# Interface edits in a nanobody against small redox-active disulfide protein 2

Target, small redox-active disulfide protein 2 from Candidatus Kuenenbacteria (possibly one domain of it): MEIQVFGSGCPTCKKLYEMTKQAVLENGLNFEVKHITDVAEIVEMGLLRSPALVIDNEIAVAGRVPSTEELKEIIARHNM

Starting nanobody: QVQLVESGGGLVQAGDSLTLSCAASGRTSSIEAMGWFRQHPGKEREFVASIDVSTGSTYYADSVKGRFTISRDDVKNMVYLQMNSLKPEDTAVYYCAAEVLRYRSRPPTYTTYWGQGTQVTVSS

In silico complex, binder last:
């Protein structure tokens, strides 16, 4: 499972990144969470809203920061 | 399934205005955001503008702020890009894009659909 947080230079982008790492740990998982800040990669993904959580090349969250509990659910459902 | 068709491109002079249109068809009720990207000759695609469907919030690349305006007709599922004070560096293929909800299950997932592109050429 590939977990990526897209967005650069903004507090909500950093918040989503840190909260996503925490949610992986709280699920008892050891997947790496990548923080993608490169503009070309963000554009190639076709992101129209920021920040975004992308799991296995599917946009799971866009334009908001969910609660830790919601993030844990999202990650758990993609790990099935 | 969503299909996007751009129109309104063409050849104009520096300082002119031009309006691009994008018509969405198919499962249009699942569209969460629409926007425009552009690709200059020999360069990578870049973001231009977007609009969030539910909130109406708009976002612009710094290079186009104050000159370009994005708007949407939610009844017709059309998005427009009004381009004013055009410059030769605005010459590009302009692509419409839509973020579409794939499933309403928890968690929801989204994907981006792309149009075919419309050429805008600004001569000096």
């Amino acid at each position: 499972m590939e977990i990526q947080v897209f967005g650069s230079g903004c507090p909500t982008c950093k918040k989503l990144y840190e909260m996503t790492k925490q949610a992986v740990l709280e699920n008892g998982l050891n997947f790496e969470v990548k923080h993608i800040t490169d503009v070309a990669e963000i554009v190639e993904m076709g992101l129209l809203r920021s920040p975004a959580l992308v799991i296995d090349n599917e946009i799971a969250v866009a334009g908001r920061v969910p609660s830790t509990e919601e993030l844990k659910e999202i990650i758990a459902r993609h790990n099935m | 399934q969503v299909q996007l068709v751009e129109s309104g491109g063409g050849l104009v002079q520096a300082g002119d205005s031009l309006t691009l249109s994008c018509a969405a068809s198919g499962r249009t009720s699942s569209i969460e955001a629409m926007g425009w990207f552009r690709q200059h000759p020999g360069k990578e695609r870049e973001f231009v503008a977007s609009i969030d469907v539910s909130t109406g919030s708009t976002y612009y690349a710094d290079s186009v702020k104050g000159r370009f305006t994005i708007s949407r007709d939610d009844v017709k599922n059309m998005v427009y890009l009004q381009m004013n004070s055009l410059k030769p560096e605005d010459t590009a293929v302009y692509y419409c894009a839509a973020e579409v909800l794939r499933y309403r299950s928890r968690p929801p997932t989204y994907t981006t659909y792309w149009g075919q592109g419309t050429q805008v050429t600004v001569s000096s």

The site centred on a target loop, G46 to R49, with V43 in a nearby helix, a strand from E58 to A62, and a helix carrying R77 and H78. The nanobody met the loop with all three CDRs and its framework residues F37 and W114, while CDR3 also reached the strand and the R77 helix. Numbering is sequential along each chain and follows no antibody scheme.

All structures and outcomes here were computed by structure prediction, and none was measured in an assay. Each variant carried edits to the nanobody and was compared with the parent, the best design up to that point.

## The L48 loop and the I59 strand

Variant 1 combined E to W at position 99 with Y to Q at position 110, and was predicted to bind much more weakly. In the parent, E99 formed a salt bridge with target R49, hydrogen-bonded to the backbone of L48 and R49, and lay against L48. Y110 rested on target I59 and A60 and made a backbone-to-backbone hydrogen bond with I59. The variant could not be placed reliably. Tryptophan lacks the acid group that suits R49, a plausible cause, although the edits were not separated.

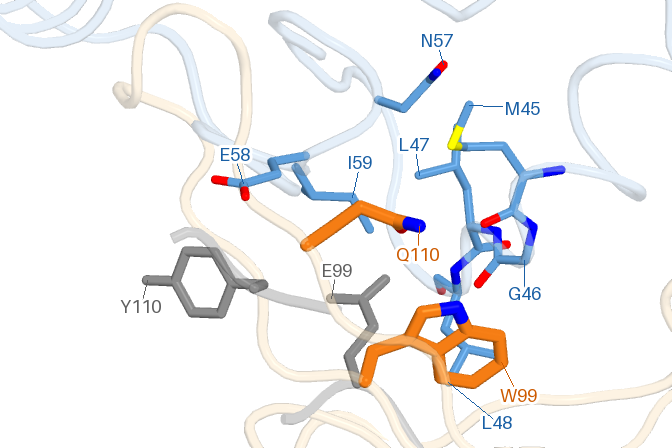
E to W at position 99 and Y to Q at position 110, laid onto the parent's pose near target G46, L48 and I59, with old side chains gray, new ones orange and target residues blue. These views use one predicted model apiece and draw its polar contacts as dashes; the text goes by what most predictions agree on, which may be fewer bonds.

Variant 2, with R to M at position 106 and Y to F at position 110, left the modelled interaction essentially unchanged. R106 had only grazed target R77, and methionine made no lasting contact. F110 kept the tyrosine's backbone bond and its contacts with target I59 and A60, suggesting that the hydroxyl contributed little.

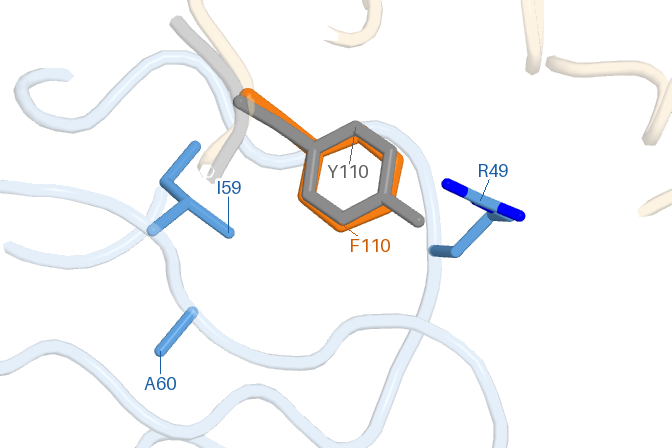
Y to F at position 110, with target R49, I59 and A60.

With M to K at position 34 and E to N at position 99, variant 3 was expected to be a weaker binder. M34 had only skimmed target L48, and the new pose was uncertain. Asparagine can form hydrogen bonds but offers no charge to target R49. Lysine at a usually buried nanobody position may also have disturbed the fold.

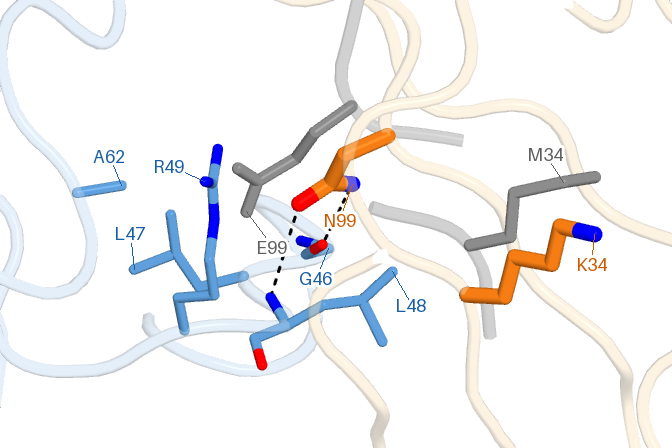
E to N at position 99 and M to K at position 34, near target L48 and R49.

Variant 4 introduced S to Q at position 50 and R to S at position 106, and the modelled interaction got weaker. S50, in CDR2, had sat against target L48 and hydrogen-bonded to its backbone, whereas R106 was peripheral. No dependable pose emerged. The longer glutamine may have been unable to make that close-range bond.

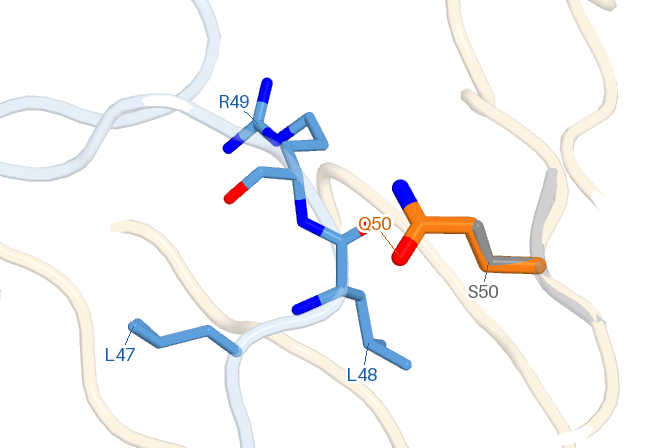
S to Q at position 50, laid onto the parent's pose beside target L47, L48 and R49.

Variant 5 paired P to T at position 108 with Y to L at position 110. It was predicted to bind much more tightly and became the parent. L110 kept the backbone bond and contact with target I59 but no longer lay against A60. P108 had brushed target I59 and A60, while T108 brushed only A60. These contacts do not explain the gain. Removing a proline may have let CDR3 settle better along the strand, but neither edit can take sole credit.

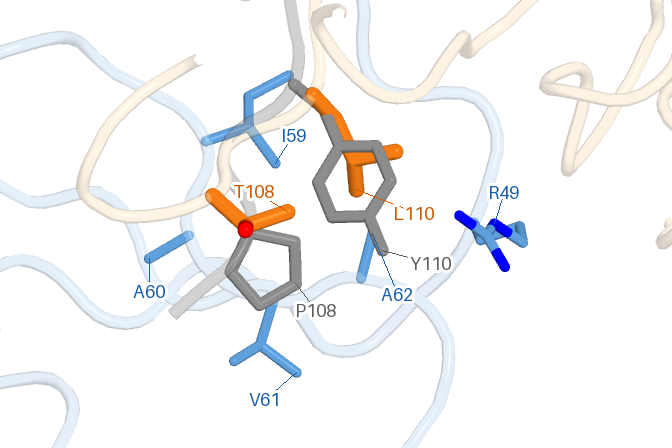
Y to L at position 110 and P to T at position 108, with target R49 and I59 to A62.

## The two ends of CDR3 and its middle

In variant 6, A to L at position 97 and T to S at position 112 made the modelled interaction much weaker. A97 had rested against target L48, and leucine touched both L48 and G46. S112 retained the threonine's contact with target G46 and the hydrogen bond to its backbone. Since the contacts survived, they leave the loss unexplained, though crowding by leucine or the missing threonine methyl could have mattered.

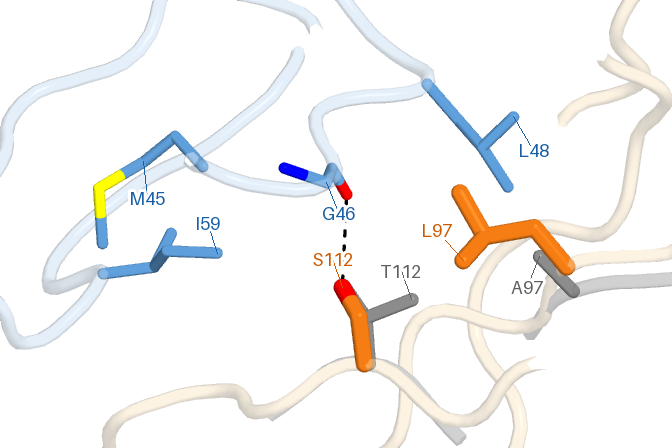
T to S at position 112 and A to L at position 97, with target M45, G46, L48 and I59.

Variant 7 carried A to V at position 97 and T to D at position 112, and was expected to be a far weaker binder. Its placement was uncertain. Valine added branched bulk beside target L48. Aspartate, normally unprotonated, could not donate a hydrogen bond to the backbone of target G46 as a hydroxyl can. Either change could have been responsible.

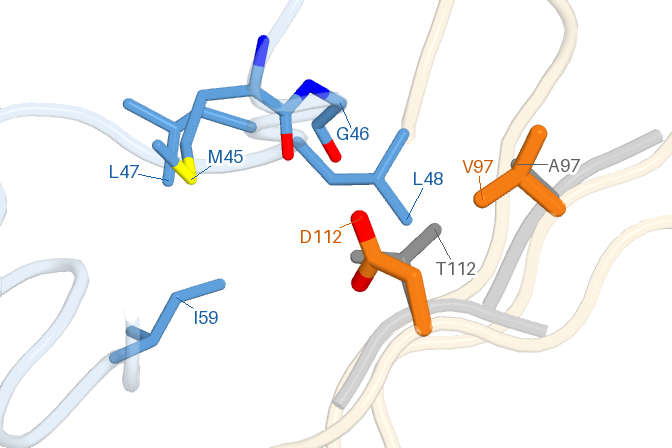
T to D at position 112 and A to V at position 97, near target M45 to L48.

For variant 8, P to V at position 107 and L to F at position 110 produced no clear change in predicted binding. V107 lay against target R77 and H78, as proline had. F110 kept the interactions with target I59 and added contact with A60. Elsewhere, a salt bridge that the parent's E32 made with target R49 disappeared. In this combination, an aromatic ring served about as well as leucine.

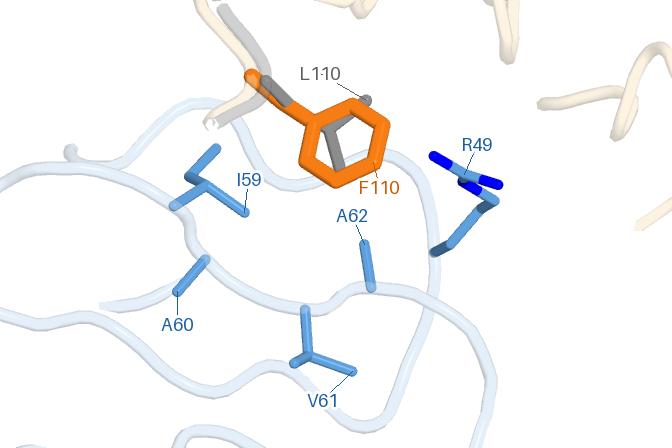
L to F at position 110, with target R49 and I59 to A62.

## The nanobody residues around target R49

Variant 9, with E to G at position 32 and E to D at position 99, was predicted to bind far more weakly. Both glutamates had formed salt bridges with target R49, and the variant had no well-defined pose. Glycine removed a charge. Aspartate kept its charge but may have been too short to reach both the arginine and the loop backbone.

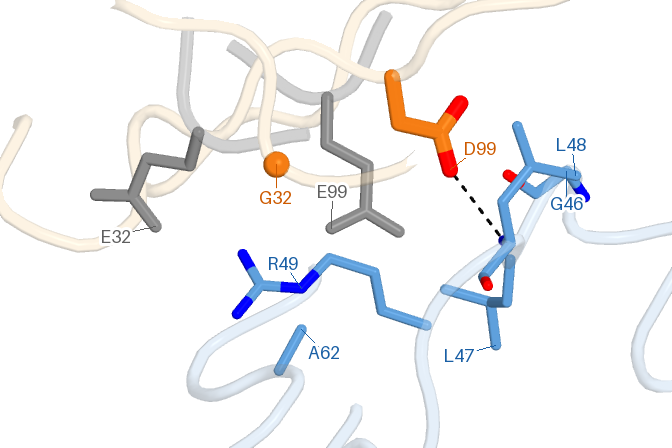
E to D at position 99 and E to G at position 32, near target L48 and R49.

The edits in variant 10 were A to L at position 33 and T to P at position 112, and the modelled interaction got much weaker. A33 had fitted against target L48 and R49, where leucine may have lacked room. Proline removed the hydroxyl beside target G46 and would restrict the CDR3 backbone. No trustworthy pose was available to distinguish these explanations.

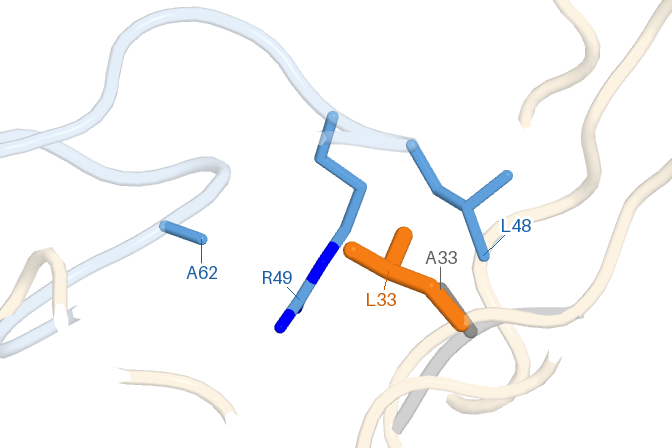
A to L at position 33, laid onto the parent's pose with target L48, R49 and A62.

## CDR3 along the strand and the R77 helix

Variant 11 combined A to G at position 97 with P to Q at position 107 and was expected to be a much weaker binder. G97 kept only a faint contact with target L48. Q107 stayed against target H78 and gained a hydrogen bond to it, but lost the contact with R77. The alanine methyl may have filled a small space beside L48, although the glutamine could share the blame.

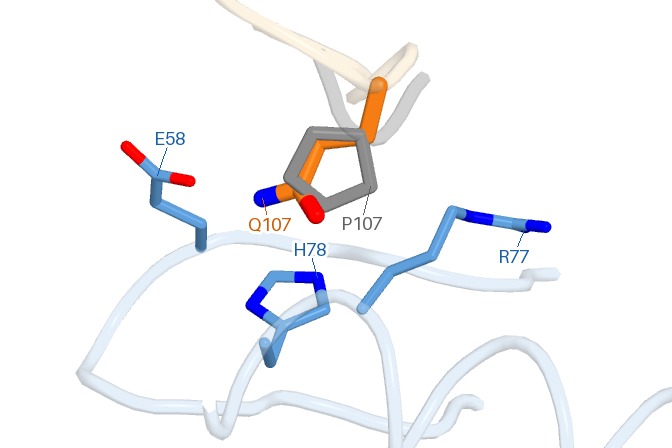
P to Q at position 107, with target E58, R77 and H78.

Variant 12, carrying P to G at position 107 and T to V at position 109, was predicted to bind more tightly and became the new parent. Proline had lain against target R77 and H78, whereas glycine only grazed R77. V109 kept the threonine's contact with target E58 but not with I59, and L110 gained contact with target A62. The edited residues thus touched less of the target. A more flexible loop may have seated L110 better, though the effect belongs to the pair.

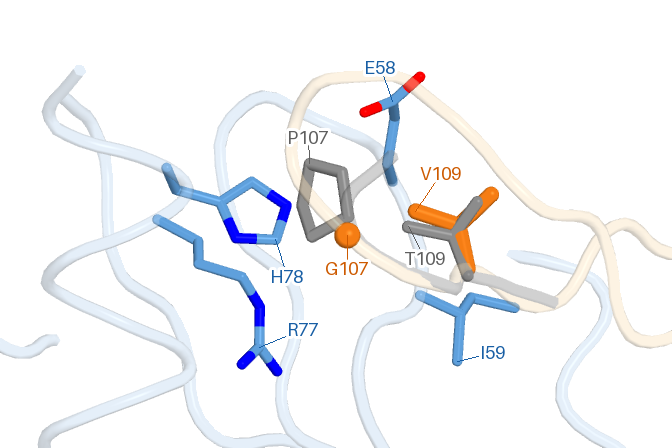
T to V at position 109 and P to G at position 107, with target E58, I59, R77 and H78.

With R to E at position 106 and L to V at position 110, variant 13 was predicted to bind much more weakly. R106 had rested on target H78 in the new parent, while glutamate only brushed R77. V110 retained the interactions with target I59 but fell short of A62. The shorter reach may have mattered, as may an acid placed near target E58.

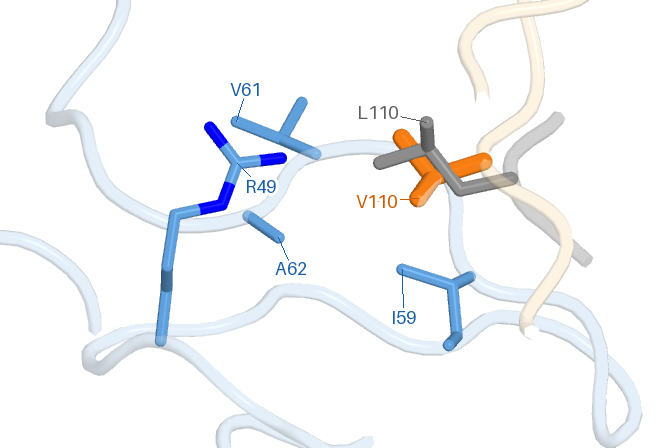
L to V at position 110, with target R49, I59, V61 and A62.

Variant 14 made the edits R to L at position 106 and L to E at position 110, and the modelled interaction again became much weaker. L106 traded contact with target H78 for a hydrogen bond from its own backbone to R77. E110 kept the interactions with target I59, lost A62 and formed a salt bridge with R49, while the nanobody's E32 lost its own. The new bridge may merely have replaced the old one, while putting a charge against a nonpolar stretch of strand.

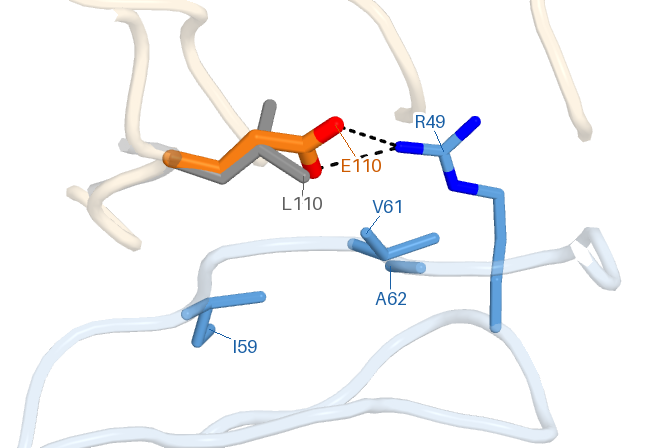
L to E at position 110, with target R49, I59, V61 and A62.

Variant 15, with D to G at position 52 and L to F at position 110, was expected to be a much weaker binder. D52 had lain against target R49 and formed a salt bridge with it. Glycine made no persistent contact, and the bridge from E32 vanished too. F110 kept target I59 and touched A60 in place of A62. Because phenylalanine had been tolerated in earlier parents, the loss of acidic partners for R49 seems the likelier cause.

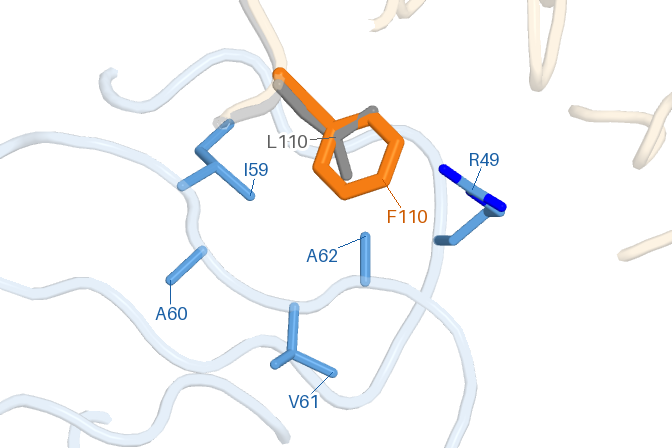
L to F at position 110, shown against target R49, I59, A60 and A62.

In variant 16, L to E at position 101 and T to V at position 108 left predicted binding about level with the parent. Neither residue at position 101 engaged the target consistently, and V108 skimmed target A60 just as threonine had. Both side chains appeared marginal to the interface.

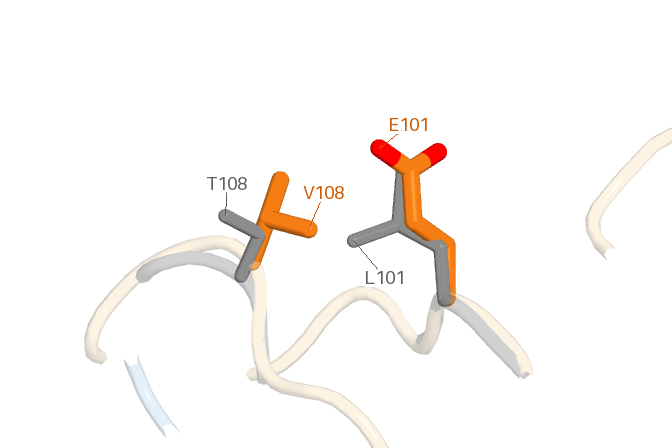
T to V at position 108 and L to E at position 101, with no target residue close enough to be drawn.

Variant 17 brought M to F at position 34 and R to T at position 106, and the modelled interaction was little altered. F34, like methionine, only brushed target L48. T106 kept contact with target H78 and added a hydrogen bond to E58. Meanwhile, E99 lost its bond to the backbone of target R49, and W114 lost contact with target G46. Gains and losses may have cancelled.

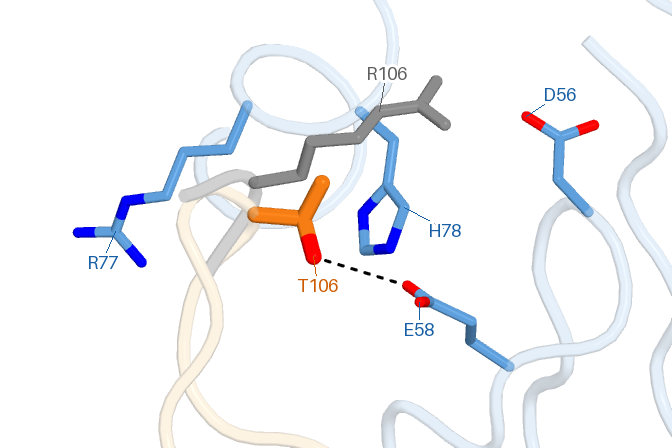
R to T at position 106, with target D56, E58, R77 and H78.

## The nanobody surface facing target L48

Variant 18 combined G to I at position 35 with A to L at position 98 and was predicted to bind far more weakly. Both original residues had lightly touched target L48, and the variant could not be positioned with confidence. Their small size probably left room for L48 or for the nanobody's own packing, which larger side chains could disrupt.

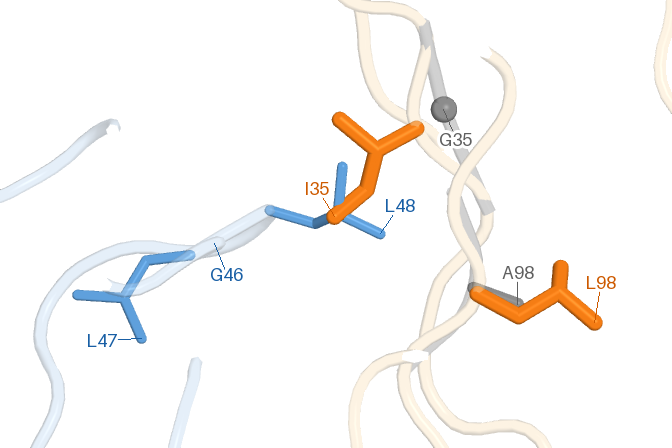
G to I at position 35 and A to L at position 98, laid onto the parent's pose near target G46, L47 and L48.

With A to Y at position 97 and R to Y at position 104, variant 19 was expected to be a much weaker binder, and its pose was unresolved. The edits put a large ring where alanine had met target L48 and removed the charge behind R104's salt bridge with target E58. Either could account for the result, although every variant that replaced A97 had fared much worse.

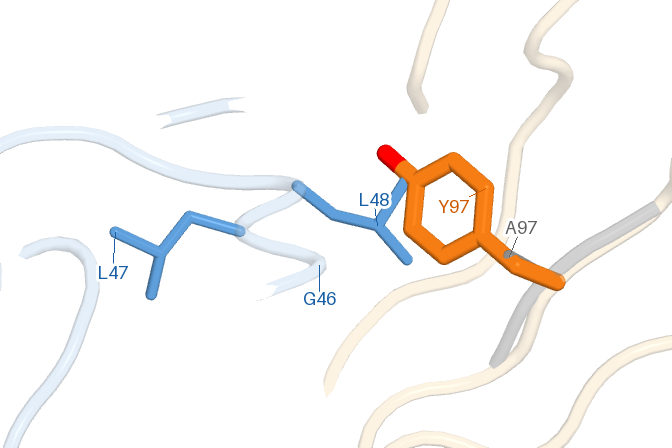
A to Y at position 97, laid onto the parent's pose near target G46, L47 and L48.

## The interface as a whole

The best design was variant 12, which carried P to G at position 107, P to T at position 108, T to V at position 109 and Y to L at position 110. It was predicted to bind much more tightly than the starting nanobody, with moderate confidence in the modelled interface.

Final nanobody: QVQLVESGGGLVQAGDSLTLSCAASGRTSSIEAMGWFRQHPGKEREFVASIDVSTGSTYYADSVKGRFTISRDDVKNMVYLQMNSLKPEDTAVYYCAAEVLRYRSRGTVLTTYWGQGTQVTVSS

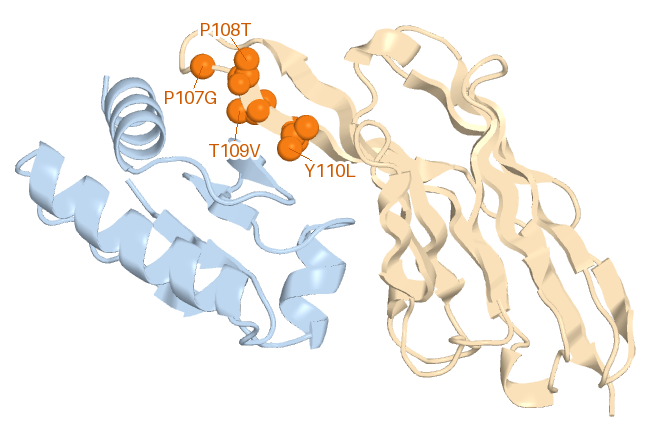
The whole final complex, with the target pale blue, the nanobody pale orange and the side chains that differ from the start as orange spheres.

Because edits always came in pairs, preferences at single positions are inferences. The predictions favor acidic side chains around target R49, supplied by E32, D52 and E99, with E99 also bonding to the loop backbone. Around target L48 they favor small residues, namely A33, G35, S50, A97 and A98, next to the aromatic F37. T112 and W114 covered target G46, and R104 paired with target E58.

Along the strand, the predictions favor a backbone hydrogen bond from position 110 to target I59 and a sizeable nonpolar side chain there, with leucine reaching A62 in the best design. Both improvements replaced a CDR3 proline, at position 108 and then 107, alongside a neighbouring edit. Positions 101, 106 and 108 accepted some substitutions with little predicted effect.

The changes to avoid, on these predictions, are added bulk around target L48, removal or shortening of the acids facing R49, replacement of A97 or T112, and a short or polar side chain at position 110. A new hydrogen bond or salt bridge was not enough by itself to improve predicted binding.